Researcher: The target is DNA polymerase III subunit chi from unclassified Betaproteobacteria: MTRVDFYFNVSNQLSFACRLIRKVYYDSTINCWEPMLVFCSDKNKLNDFNELLYSFSSLDFLPHIEIGDQLEGKTPIILSQNPWIPVLPRRAKLLLNLDNKICQSFCSFDRVVELVGNMETEKLPAREKFVFYKNRGFEIHNHDIHGKA

The starting antibody Fv, numbered sequentially along each chain, is: VH: DVQLQESGPSLVKPSQTLSLTCSVTGDSITRGRWSWIRKFPGNRLEYMGYVKPDGSTNYNPSLKSRISITRDTSKNQYYLDLNSVTTEDTATYYCANVHIGYWGQGTLVTVSA VL: DIVLTQSPATLSVTPGNSVSLSCRASQSNYGNLHWYQQKSHESPRLLIKAVEVRESGIPSRFSGSGSGTDFTLSINSVETEDFGMYFCQQFRNGLATFGGGTKLEIK

Modeller: All structures and outcomes here are computed predictions, with no experimental confirmation.

Researcher: The first round pairs VL G31K in CDR-L1 with VL E52Y in CDR-L2. What happens?

Modeller: The pair ranks far worse, and the complex cannot be modelled reliably. VL G31 lies near target N12, S15 and L52, where lysine may not fit, and tyrosine cannot replace VL E52's salt bridge to target R19. Either could be responsible.

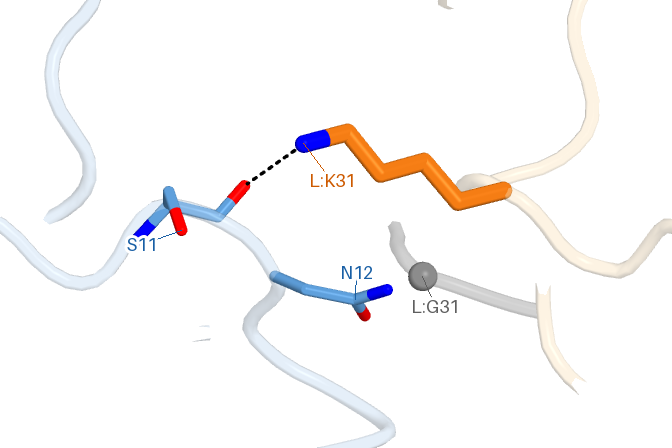
VL G31K beside target S11 and N12, with old side chains gray, new ones orange and target residues blue. Dashes in these pictures mark polar contacts in a single prediction; the description keeps to bonds found in a majority of the models.

Researcher: What about VH R33N with VL N32H, in CDR-H1 and CDR-L1?

Modeller: The calculation disfavors them. The histidine reaches target D48, E51 and L52 more fully than its predecessor. However, VH R33's salt bridge to target E51 becomes a hydrogen bond, and VL A50 loses its backbone bond to target S15. The starting design stays.

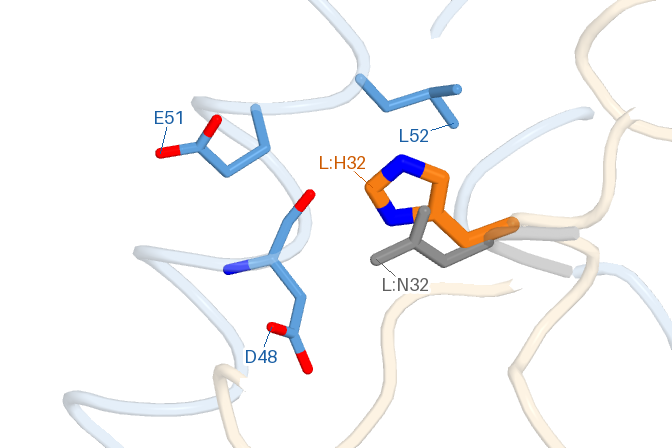
VL N32H with target D48, E51 and L52.

Researcher: And VH R33F alone?

Modeller: It ranks better and becomes the best design so far. Phenylalanine gives up the salt bridge but lies against target N47, N50, E51 and Y54. VH Y50 and K52 gain hydrogen bonds to target N47, and VH P53 meets target Y54. Covering this helix with a ring apparently outweighs the losses, which include VL R92's salt bridge to target D48.

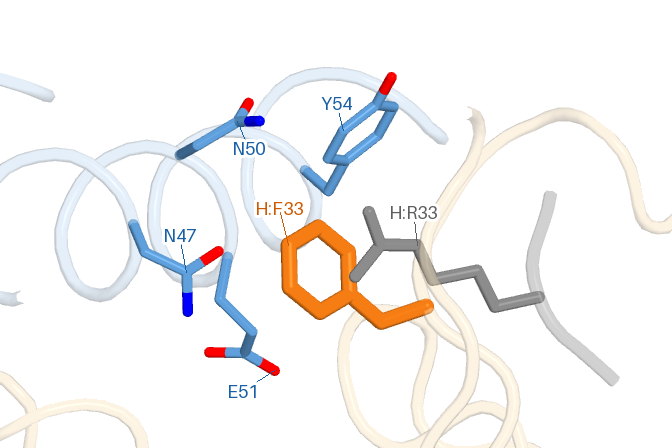
VH R33F with target N47, N50, E51 and Y54.

Researcher: With that carried forward, how does the framework mutation VL K49L fare?

Modeller: It ranks about the same and is not kept. Lysine's hydrogen bond to the backbone of target S55 gives way to leucine resting against target S55 and F56, while VH H99 slips off target Y54. These changes may offset one another.

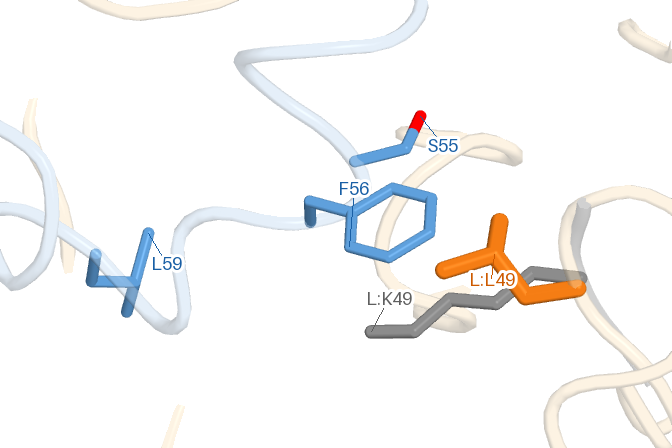
VL K49L with target S55, F56 and L59.

Researcher: What do VL A50L and VL V51L do together in CDR-L2?

Modeller: They are strongly disfavored, leaving no trustworthy placement of the antibody. VL A50 sits against target F56, and VL V51 grazes target N12. Larger side chains may crowd this surface, though neither mutation is isolated.

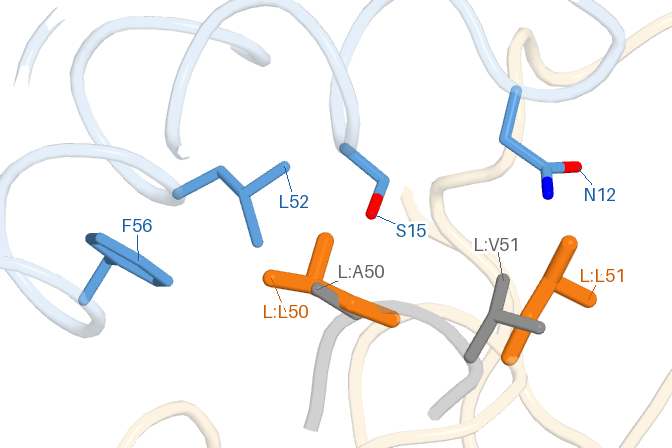
VL A50L and V51L with target N12, S15, L52 and F56.

Researcher: Next is VH H99Y in CDR-H3, with VL E52S.

Modeller: That ranks worse. Tyrosine still touches target Y54 and S55 but lacks the histidine's backbone hydrogen bond to S55. Serine hardly reaches target R19, so that salt bridge disappears too. New contacts between VL K49 and target F56 apparently fail to compensate.

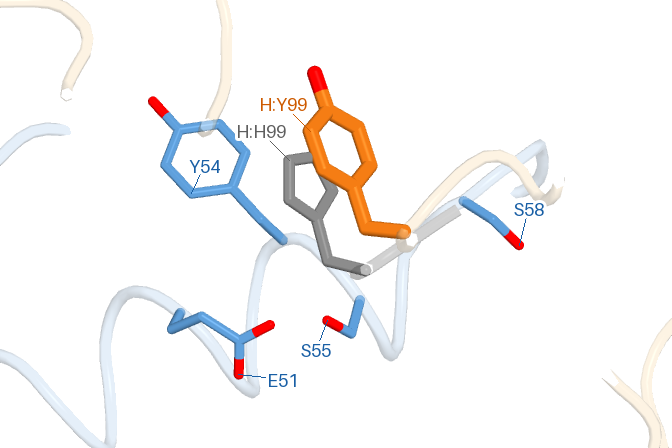
VH H99Y with target E51, Y54, S55 and S58.

Researcher: How about VH N58E in CDR-H2, plus VL V51P?

Modeller: The ranking is essentially unchanged, so neither is kept. The glutamate loses a marginal contact with target N47, and proline only brushes target N12 and S15. VH D54 also ends up near the like-charged target E66. Both mutated positions seem peripheral.

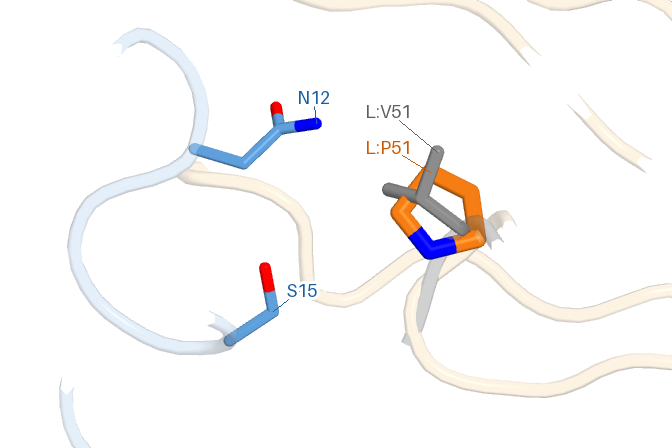
VL V51P with target N12 and S15.

Researcher: What does VL G94Q do in CDR-L3?

Modeller: It comes out level and is set aside. Glutamine retains the backbone hydrogen bond to target D48, bonds to target N44 and touches target N47. Meanwhile VH H99 loses its contact with target Y54 and its backbone bond to target S55, perhaps cancelling the gain.

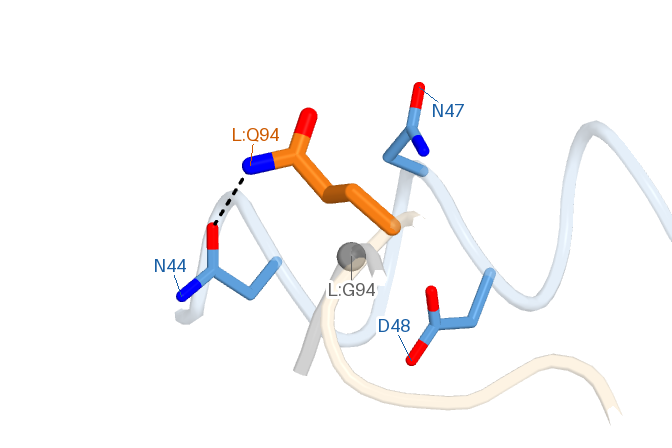
VL G94Q with target N44, N47 and D48.

Researcher: And VL E55L, in CDR-L2?

Modeller: The calculation has no real preference, so the glutamate stays. Neither side chain touches the target consistently, which probably explains the indifference.

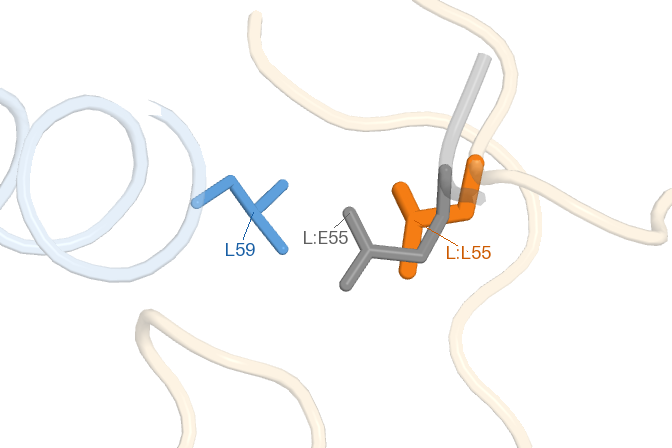
VL E55L with target L59.

Researcher: Suppose VH F33R restores the arginine, alongside VH I100G in CDR-H3?

Modeller: The combination is disfavored. The salt bridge to target E51 returns, but the ring's contacts with target N47 and N50 go, and glycine abandons isoleucine's contact with target S58. VH P53 and H99 lose contacts too. This fits the earlier preference for phenylalanine, although the glycine may contribute.

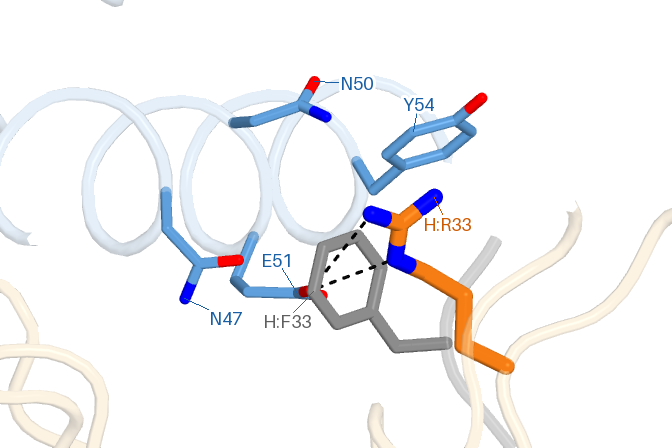
VH F33R with target N47, N50, E51 and Y54.

Researcher: Where does VH P53T in CDR-H2, with VL N93S in CDR-L3, land?

Modeller: It ranks worse than the best design so far. Serine preserves the backbone hydrogen bond to target D48, whereas threonine loses proline's contact with target Y54. That makes the VH mutation the likelier cause, without establishing it.

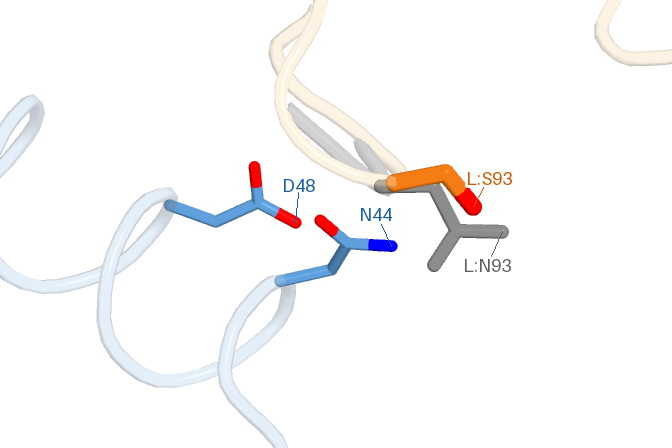
VL N93S with target N44 and D48.

Researcher: What about VL N93Q by itself?

Modeller: It makes no clear difference and is not adopted. The bond to target D48 survives, plausibly because it comes from the binder's backbone, although VH H99 loses touch with target Y54.

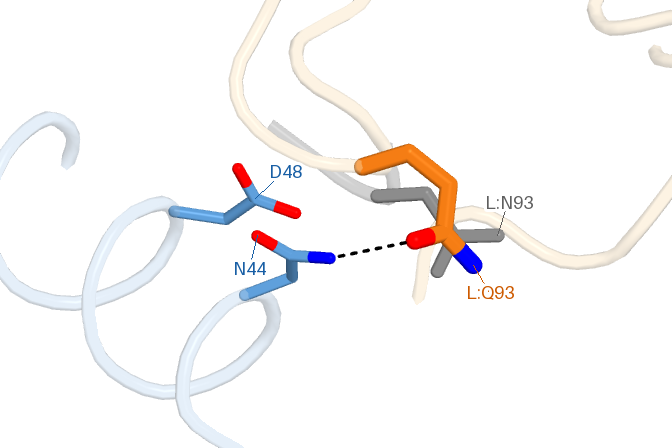
VL N93Q with target N44 and D48.

Researcher: Now take VL G31A with VL N93D.

Modeller: These rank far worse, with no dependable model of the complex. Aspartate would put a negative charge near target D48. Alternatively, even a methyl group may be too much at VL 31, where lysine also accompanied a large drop.

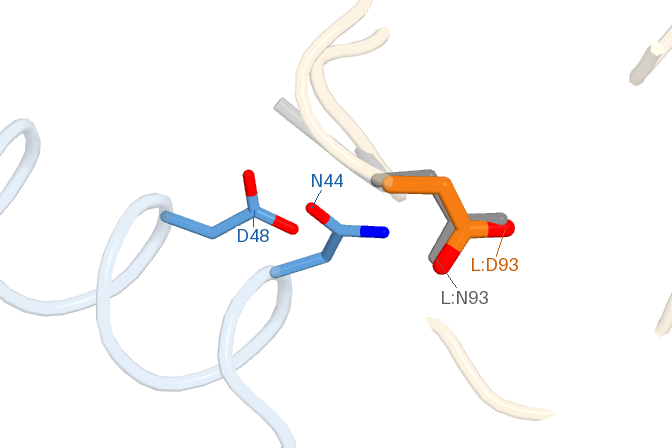
VL N93D with target N44 and D48.

Researcher: How does VH F33R do when paired with VL Y30N in CDR-L1?

Modeller: The calculation strongly disfavors it and finds no convincing arrangement. VL Y30 forms backbone-to-backbone hydrogen bonds with target Q13, L14 and S15 while nestling against target L14 and K45. Its ring may hold that pairing in place, but the VH ring is removed too, so the blame cannot be divided.

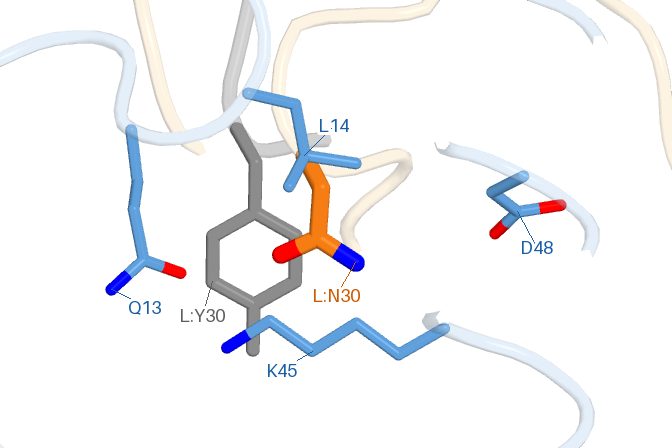
VL Y30N with target Q13, L14, K45 and D48.

Researcher: And VL F91H together with VL G94Q, both in CDR-L3?

Modeller: This pair is favored and becomes the best design so far. Histidine leaves phenylalanine's contact with target E51 and only skims target D48. Glutamine adds hydrogen bonds to D48 and the backbone of target N44. VH Y50 switches its bond from target N47 to E51, and VH I100 meets target Y54, while VH F33 and K52 let go of N47.

Since G94Q alone changes little, F91H appears to matter, alone or in combination. It may free the acidic E51 for a polar partner.

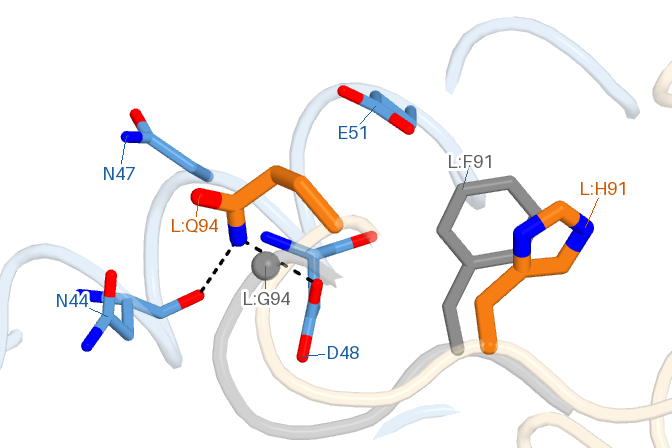
VL G94Q and F91H with target N44, N47, D48 and E51.

Researcher: On that design, what follows from VH G32Y in CDR-H1 and VL N93K?

Modeller: They rank far worse, and the binding mode becomes uncertain. VH G32 lies just beside target Y54, possibly without room for a ring. VL N93 touches target N44 and bonds to D48 through its backbone, which lysine might disturb. The cause remains unresolved.

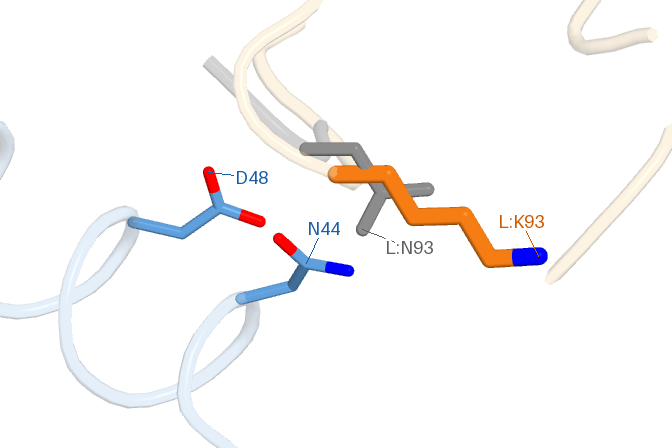
VL N93K with target N44 and D48.

Researcher: What about VL E55R?

Modeller: The ranking holds steady, so it is not kept. Arginine loses the glutamate's faint contact with target L59. Elsewhere, VL Q94 trades its hydrogen bond to target N44 for one to E51, and VH H99 loses its bond to target S55. Charge at VL 55 seems to matter little.

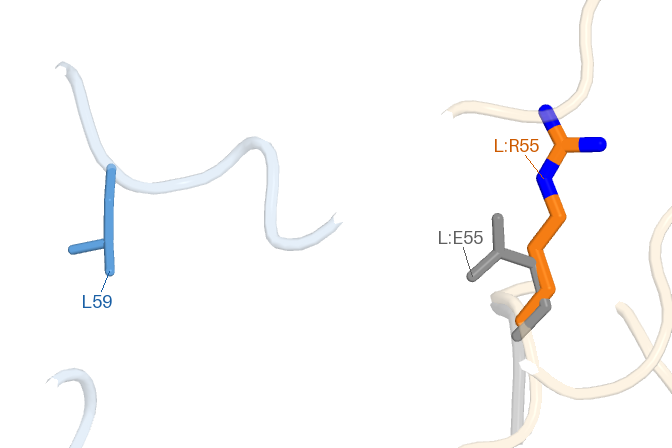
VL E55R with target L59.

Researcher: Which design is best overall?

Modeller: The one carrying VH R33F, VL F91H and VL G94Q. It ranks far better than the start, with moderate confidence in its predicted interface: VH: DVQLQESGPSLVKPSQTLSLTCSVTGDSITRGFWSWIRKFPGNRLEYMGYVKPDGSTNYNPSLKSRISITRDTSKNQYYLDLNSVTTEDTATYYCANVHIGYWGQGTLVTVSA VL: DIVLTQSPATLSVTPGNSVSLSCRASQSNYGNLHWYQQKSHESPRLLIKAVEVRESGIPSRFSGSGSGTDFTLSINSVETEDFGMYFCQQHRNQLATFGGGTKLEIK

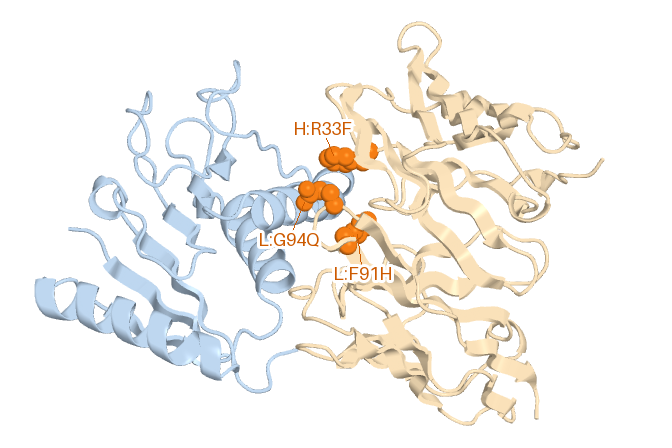
The final complex, with the target pale blue, the binder pale orange and side chains differing from the start as orange spheres.

Researcher: So what does this target want from a binder?

Modeller: The predictions favor an aromatic ring at VH 33 over target E51 and Y54, supported by VH H99 and I100, with VH Y50 hydrogen-bonding to E51. Around target N44 and D48, they favor neutral polar residues, particularly VL H91 and Q94 together. The best design also keeps VL Y30 along target Q13 to S15, a small VL A50 against target F56, and an acidic VL E52 opposite target R19.

The calculation disfavors enlarging VL G31, VL A50 or VH G32, charging VL 93, and replacing VL Y30, VL E52 or VH P53. Those warnings all come from paired mutations, so each is tentative for the individual position.